Interviewer: The target is bacterial L-fucose mutarotase, with this sequence: MLNKIPKLLAPELVKAMMEMGHGDELVLADANFPGHALHSRVIRCDGTGIPELLDAILELFPLDHYADYQAALMSVVPGDSTVPVVWDTYKEIISGHDKEAVISHEERFAFYTRARSAYAIVVTGEEALYGNIILKKGVIKSV

The starting minibinder is: SNEEYEELIEMLENLIEDVEEYADEDDEEMQELLKMMKKILKLMEEGASAEEVKEAYNEAKEYVDEHIKSYRSEQTIDLLEYIVEQLIELEQQ

Predicted structure:
Amino acid sequence: MLNKIPKLLAPELVKAMMEMGHGDELVLADANFPGHALHSRVIRCDGTGIPELLDAILELFPLDHYADYQAALMSVVPGDSTVPVVWDTYKEIISGHDKEAVISHEERFAFYTRARSAYAIVVTGEEALYGNIILKKGVIKSV
Amino acid sequence: SNEEYEELIEMLENLIEDVEEYADEDDEEMQELLKMMKKILKLMEEGASAEEVKEAYNEAKEYVDEHIKSYRSEQTIDLLEYIVEQLIELEQQ
Repeated sequence: MLNKIPKLLAPELVKAMMEMGHGDELVLADANFPGHALHSRVIRCDGTGIPELLDAILELFPLDHYADYQAALMSVVPGDSTVPVVWDTYKEIISGHDKEAVISHEERFAFYTRARSAYAIVVTGEEALYGNIILKKGVIKSV
Repeated sequence: SNEEYEELIEMLENLIEDVEEYADEDDEEMQELLKMMKKILKLMEEGASAEEVKEAYNEAKEYVDEHIKSYRSEQTIDLLEYIVEQLIELEQQ
């Protein structure tokens, strides 16, 4: 453990976040997302939900304001009656760290294509349906 | 391209491994799904048309809808559908 680094952040995750370049994407995957099928770089955080992990990540992780969106969610597929209540929680957390952030909603297959191209997929214990979120890394701003 | 086609084969191989990890060996319904997924893989490895692969996918989807009906198996079927749609796009190029 180190000062200033949230306790929830595993060393492997901090390493990946430091290695990511401007515009690289990080996927936080719910427990049912087939991350290992989609990607060769998978980081396991199975004991953690996405809300608390997201909050901890955003203490260190700048979002990309050169892009039209800073985060992305997968749209509920046609014919699915699911109402993803966790999305309001994500919006509140993101707004607390970056009040200019825009969250895009991606069609299911477009979401899979972006997840394939991400820097890494973080597998979590989040059980909320449609709980996956993609974060786009920005630049470090000086004061 | 051949590289894009190989990526789809690798994706299906990894998805089969994912199902093998979470499906109990005694779960006859999950073992049948694995057989159907391996049939799809074999069709792709042999260069079968996207239509033939899609027909095998439709059989797997019907089986899951009728016999398994778990959220995780629905995610597996969603990724299979993605692979088929990517294959159709490649065949149209």

Designer: Every structure and outcome here is a computed prediction, and none is a laboratory measurement.

Interviewer: The first trial is Y82E, in the binder's helix 4. What happens?

Designer: Y82E is a far poorer predicted binder than the starting design. The tyrosine lies against the target's F109, Y112 and R116 and hydrogen-bonds to T113 and R116. With glutamate there, the binder cannot be placed reliably, so the new contacts are unknown. Probably a short, charged side chain cannot replace a broad ring on this aromatic surface.

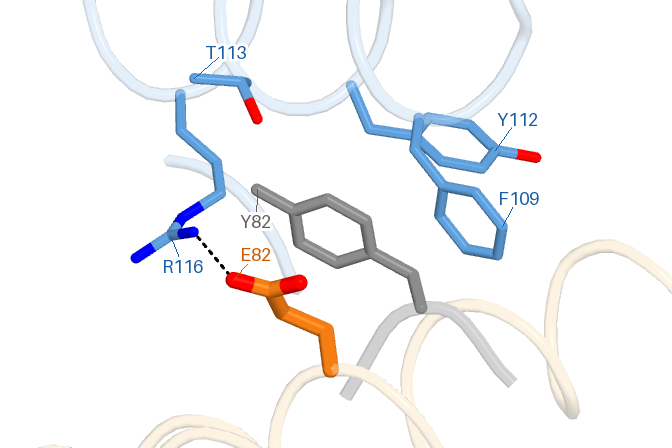
Binder change Y82E, with the old side chain gray, the new one orange, and target residues F109, Y112, T113 and R116 blue. Throughout, dashed lines are the polar contacts of just the one model drawn; the discussion ignores those that don't recur across predictions.

Interviewer: What about I77M, in the same helix?

Designer: That gives a better predicted binder, which becomes the incumbent. Neither isoleucine nor methionine touches the target steadily. Elsewhere, binder Y71 gains a hydrogen bond to the backbone of target Y130, and binder R72 settles against target N32, while binder L79 leaves target L38 and Y112. The flexible methionine may alter how the helix sits, but no direct contact explains the gain.

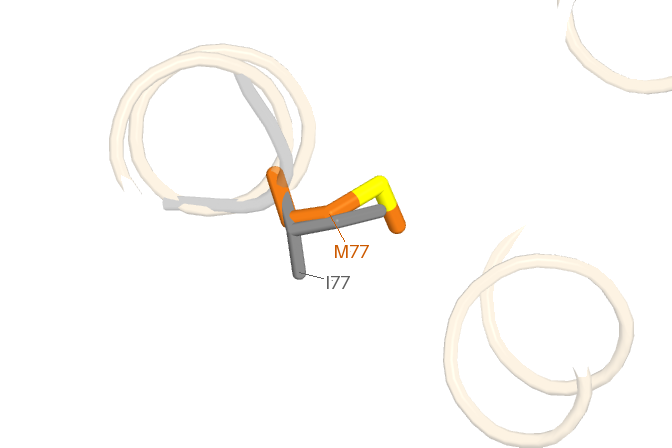
Binder change I77M, with no target residue close enough to be drawn.

Interviewer: With M77 carried forward, how does M11E in helix 1 fare?

Designer: It is a much poorer predicted binder. Binder M11 rests against the target's L38 and R116. Glutamate makes a salt bridge to R116, but it loses L38, and binder E7 loses its own bridge to that arginine. The design seems to trade one salt bridge for another while giving up nonpolar contact.

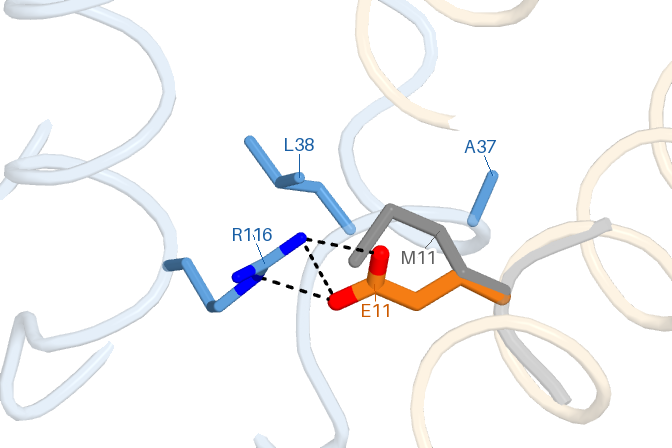
Binder change M11E, beside target residues A37, L38 and R116.

Interviewer: And M11Y?

Designer: This is also a poorer predicted binder than the incumbent, though by less than M11E. Tyrosine keeps the contacts with target L38 and R116 and adds a hydrogen bond to R116, so the contacts alone don't account for the decline. Perhaps a slender, flexible methionine fits the space better than a rigid ring.

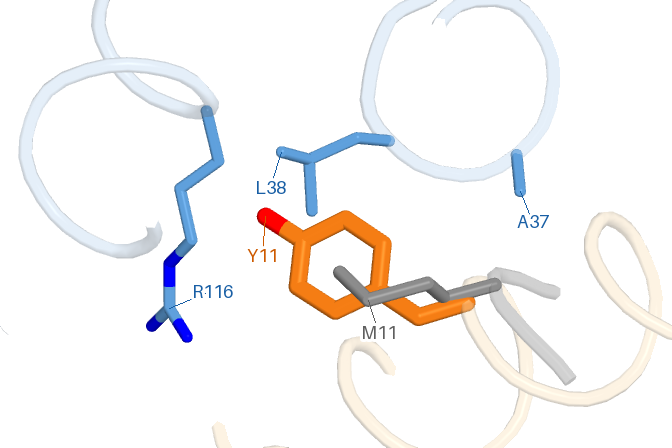
Binder change M11Y, with target residues A37, L38 and R116.

Interviewer: What does L15T do, one turn further along helix 1?

Designer: It makes a poorer predicted binder. The incumbent's leucine covers target P34 and A37, whereas threonine only grazes A37. Binder Q75 gains a hydrogen bond to the backbone of target N32, but binder Y71 loses its bond to target Y130, and binder R72 leaves N32. Threonine is probably too short and polar for this small hydrophobic patch.

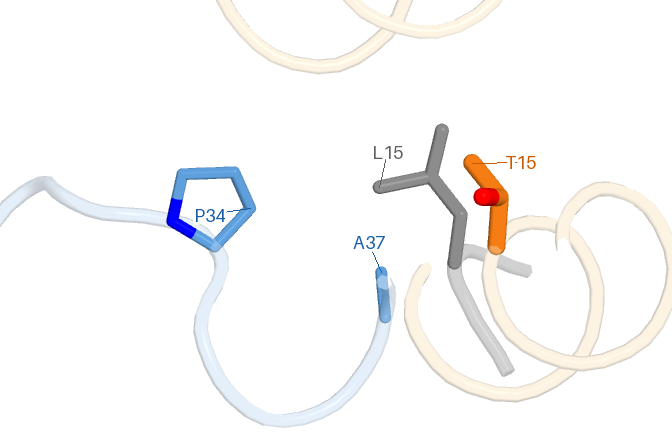
Binder change L15T, facing target residues P34 and A37.

Interviewer: Back in helix 4, how does R72N turn out?

Designer: The result is a poorer predicted binder. Arginine lies along target N32, while asparagine finds no lasting partner. Binder Q75 picks up target P34, but the hydrogen bond from binder Y71 to target Y130 disappears. Arginine's long reach may help steady this end of the interface.

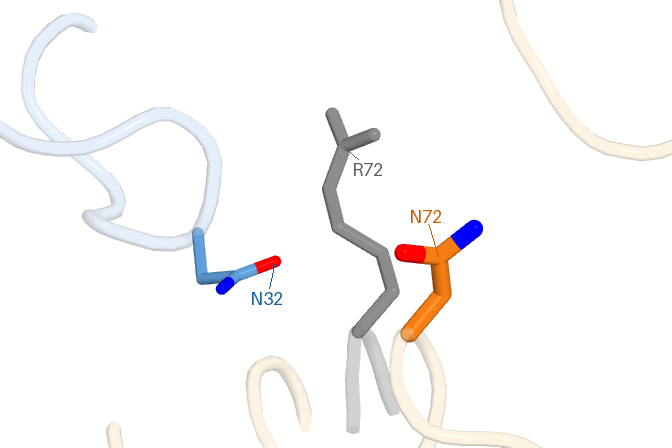
Binder change R72N, near target residue N32.

Interviewer: What comes of N14Q in helix 1?

Designer: N14Q is a poorer predicted binder. Asparagine touches target A37, and the longer glutamine reaches H36 as well. However, binder L15 loses A37, binder Y71 loses its bond to target Y130, and binder R72 parts from target N32. The added reach appears to come at the expense of other contacts.

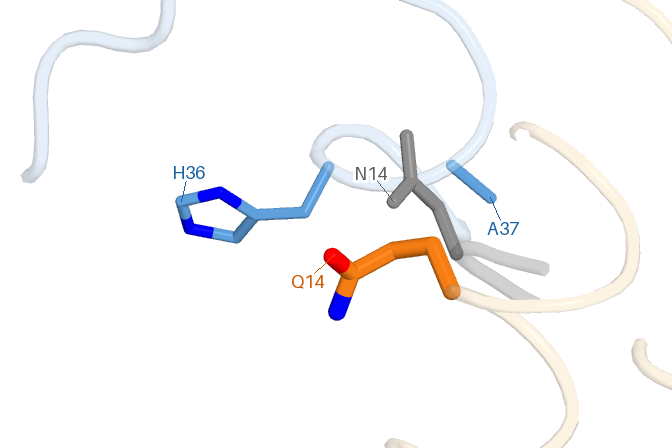
Binder change N14Q, beside target residues H36 and A37.

Interviewer: How about Y71E in helix 4?

Designer: Predicted binding is about the same, so the incumbent stays. Like tyrosine, glutamate sits against target N32 and L129, but it lacks the hydrogen bond to the Y130 backbone. Binder D78 also loses its close packing with target R108. This suggests that neither the ring nor that hydrogen bond is essential, even though the bond vanishes in several poorer variants.

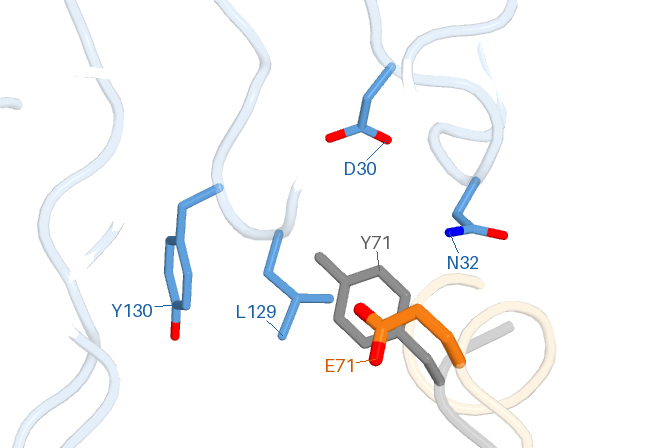
Binder change Y71E, among target residues D30, N32, L129 and Y130.

Interviewer: Returning to binder position 14, what does N14M give?

Designer: A comparable predicted binder, and the change is not kept. Methionine adds target H36 to the existing A37 contact, just as glutamine does, but without the losses elsewhere. Together, these trials suggest that reaching H36 offers little in itself, and that preserving the rest of the interface matters more.

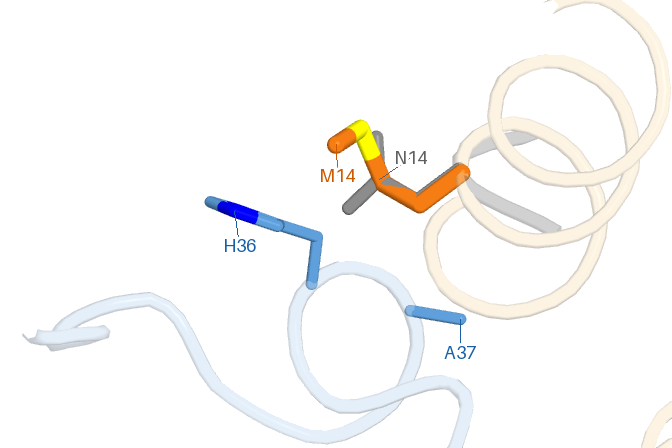
Binder change N14M, with target residues H36 and A37.

Interviewer: What happens with L79V in helix 4?

Designer: It yields a better predicted binder, and V79 joins M77 in the incumbent. Leucine touches only target P34 at this stage, while valine meets both P34 and Y112, although binder M11 loses target L38. The smaller side chain is still hydrophobic, and it may let the helix sit more snugly against those rings.

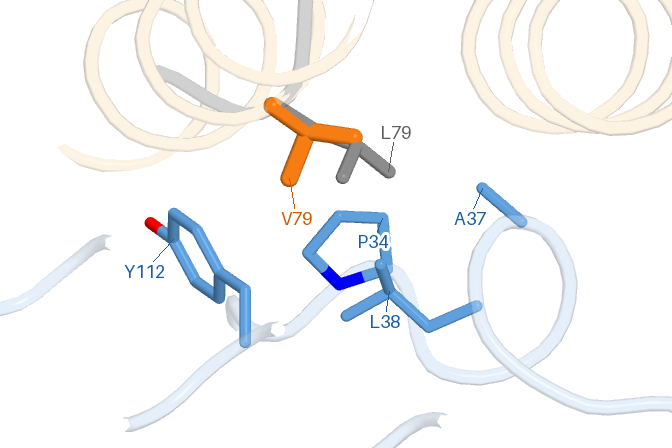
Binder change L79V, among target residues P34, A37, L38 and Y112.

Interviewer: And K38R, in the binder's helix 2?

Designer: Predicted binding is essentially unchanged, and lysine stays. Neither side chain has a persistent contact with the target. Exchanging one long, positive residue for another outside the contact surface would be expected to matter little.

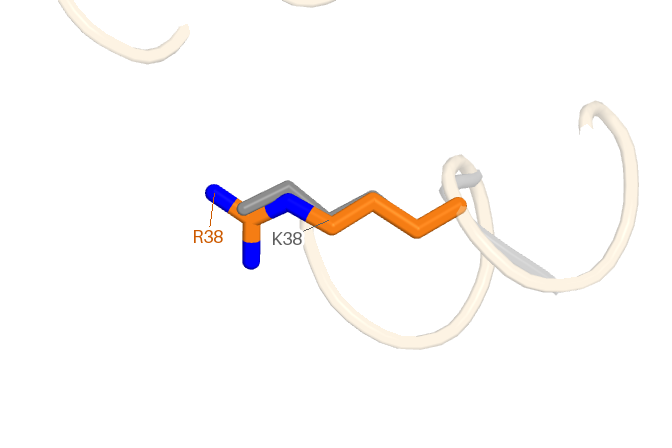
Binder change K38R, with no target residue near enough to show.

Interviewer: How does the combination Y5L+E46D+Y71N+D78H do?

Designer: It is a better predicted binder, and all four changes enter the incumbent. Binder positions 5 and 46, in helices 1 and 2, have no steady target contact before or after. In helix 4, N71 keeps target L129 but gives up N32 and the bond to Y130. Binder H78 lies against target R108 and Y112 as aspartate does, with a backbone hydrogen bond to R108 replacing the salt bridge. Binder E74 also comes near target D80, a potentially repulsive pairing. Histidine's ring may suit its flat arginine and tyrosine neighbours, but no single change can be given the credit.

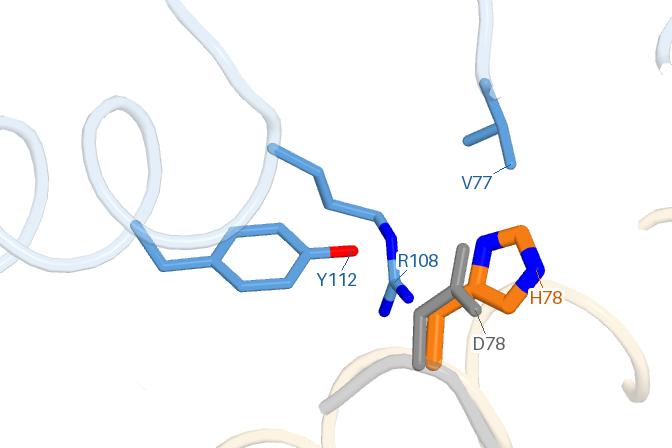
Binder change D78H, with target residues V77, R108 and Y112.

Interviewer: On that background, what is the effect of L15N?

Designer: The design becomes a poorer predicted binder. Leucine's contact with target P34 and A37 shrinks to a faint brush with A37. Binder M11 regains target L38, and binder D18 meets and hydrogen-bonds to target H36. The like charges of binder E74 and target D80 separate, but binder N71 and R72 also leave target L129 and N32. As with threonine, a small polar group seems unable to cover the patch.

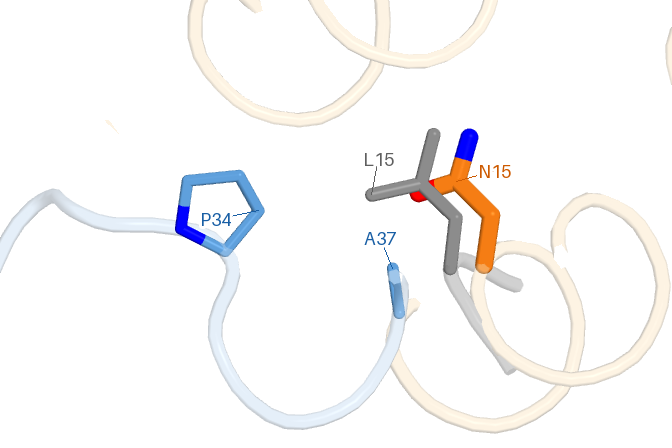
Binder change L15N, opposite target residues P34 and A37.

Interviewer: What about L15F at the same position?

Designer: That is a far poorer predicted binder. Phenylalanine still touches target P34 and A37, and binder H78 gains a hydrogen bond to target R108. Yet binder N14, N71 and R72 lose target A37, L129 and N32, respectively. The bulky ring may push the binder out of position, which suggests that size and shape matter here as well as hydrophobicity.

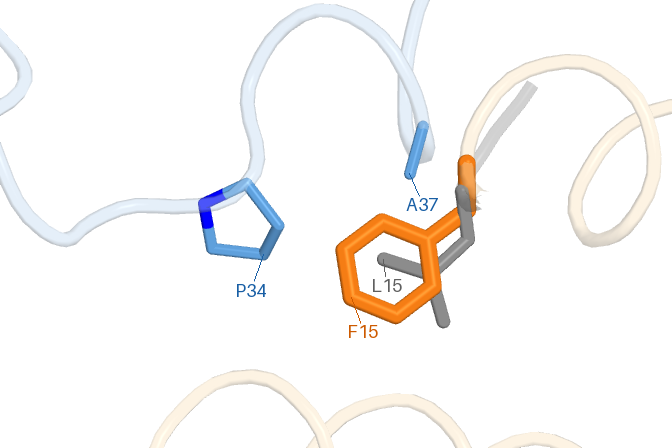
Binder change L15F, beside target residues P34 and A37.

Interviewer: What do the predictions say about M11V+N14S+N71Q+Q75V?

Designer: Together they make a much poorer predicted binder. In the incumbent's helix 1, M11 meets target R116, and N14 meets target H36 and A37. In its helix 4, N71 touches target L129, and Q75 touches target N32. The variant has no dependable bound arrangement. Shortening side chains on both helices may remove too much support, but the loss cannot be assigned to any one change.

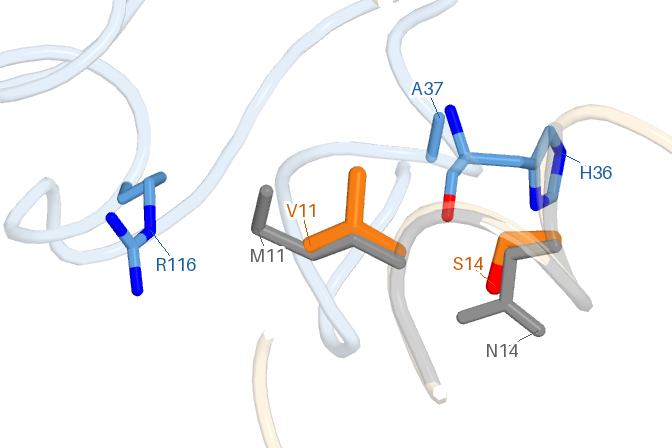
Binder changes M11V+N14S, with the variant laid onto the earlier design's pose near target residues H36, A37 and R116.

Interviewer: How does Y82L in helix 4 compare with the incumbent?

Designer: Leucine leaves it a far poorer predicted binder. It retains target F109 and Y112 but loses tyrosine's contact with R116 and the hydrogen bonds to T113 and R116. Binder H78 loses its backbone bond to target R108, and binder E81 comes away from target F109. New contacts from binder N71 to target N32, and from binder Q75 to target D30 and F33, do not compensate. Hydrophobic contact alone appears insufficient here.

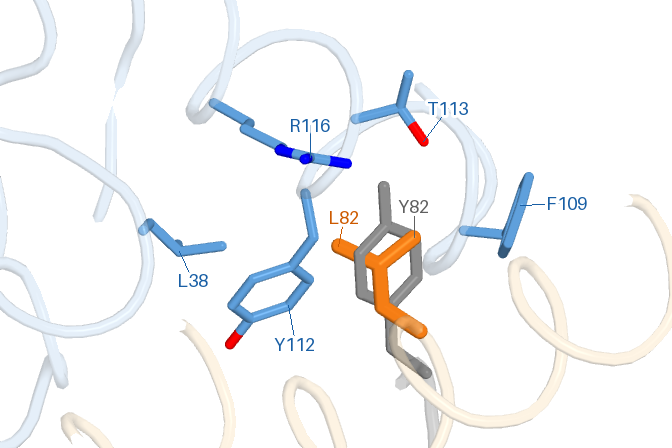
Binder change Y82L, among target residues L38, F109, Y112, T113 and R116.

Interviewer: And Y82E, this time on the current incumbent?

Designer: Again it is a much poorer predicted binder. This time the contacts can be read: glutamate touches target F109 and forms a salt bridge with R116, but loses Y112 and tyrosine's hydrogen bonds. Binder R72 gains hydrogen bonds to target A31 and N32, and binder Q75 to target D30, while binder H78 loses its backbone bond to target R108. A complementary charge seems no substitute for tyrosine.

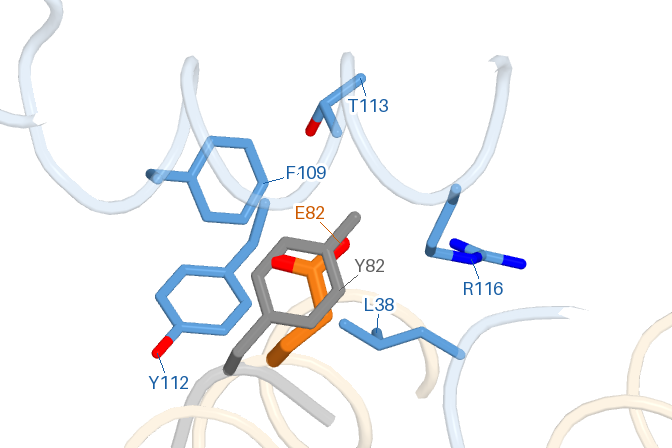
Binder change Y82E, with target residues L38, F109, Y112, T113 and R116.

Interviewer: What does the opposite charge, Y82R, produce?

Designer: A far poorer predicted binder, so tyrosine stays. No trustworthy placement emerges to show what replaces the contacts with target F109, Y112, T113 and R116. Repulsion from R116 could contribute, but the inference that also fits leucine and glutamate is that this site favors an aromatic ring combined with a hydrogen-bonding tip.

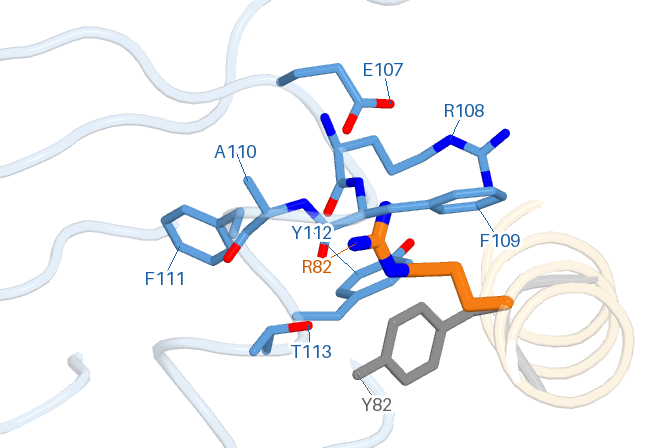
Binder change Y82R, with the variant laid onto the earlier design's pose near target residues including R108, F109, Y112 and T113.

Interviewer: Which design comes out best overall?

Designer: The one carrying Y5L+E46D+Y71N+I77M+D78H+L79V. It is a far better predicted binder than the starting design, and its interface is modelled with confidence.

Its sequence is: SNEELEELIEMLENLIEDVEEYADEDDEEMQELLKMMKKILKLMEDGASAEEVKEAYNEAKEYVDEHIKSNRSEQTMHVLEYIVEQLIELEQQ

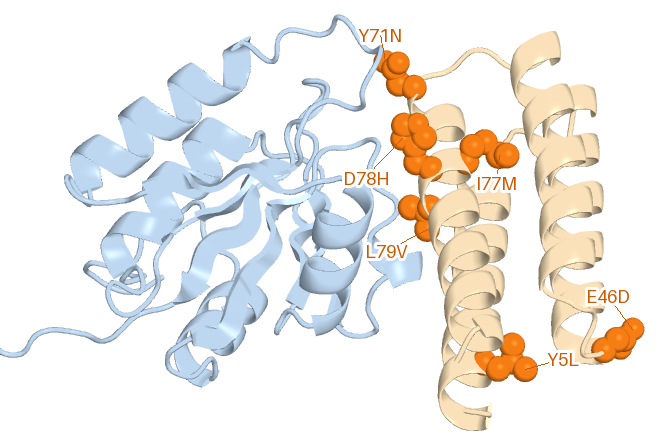
The whole final complex, with the target pale blue, the binder pale orange, and side chains that differ from the start as orange spheres.

Interviewer: So what does this target want from a binder?

Designer: The predictions favor an interface carried by helices 1 and 4, with binder Y82 against target F109 and Y112 and hydrogen-bonded to T113 and R116. Nearby, they favor a compact hydrophobic residue, valine, at binder position 79, and the long R72 reaching target N32. Binder M77 appears to help indirectly, while H78 is supported only as part of a combination. Binder E7 and E81 form salt bridges with target R116 and R108, though neither is varied.

On helix 1, the predictions favor flexible methionine at position 11 and medium-sized, nonpolar leucine at 15, over target P34 and A37. Binder position 14 accepts asparagine or methionine, and 71 has some latitude. The choices to avoid are replacing Y82, putting a small polar residue or a bulky ring at 15, using glutamate or tyrosine at 11 or glutamine at 14, and shortening R72. Across these predictions, an added hydrogen bond or salt bridge does not make up for losing a well-fitting side chain.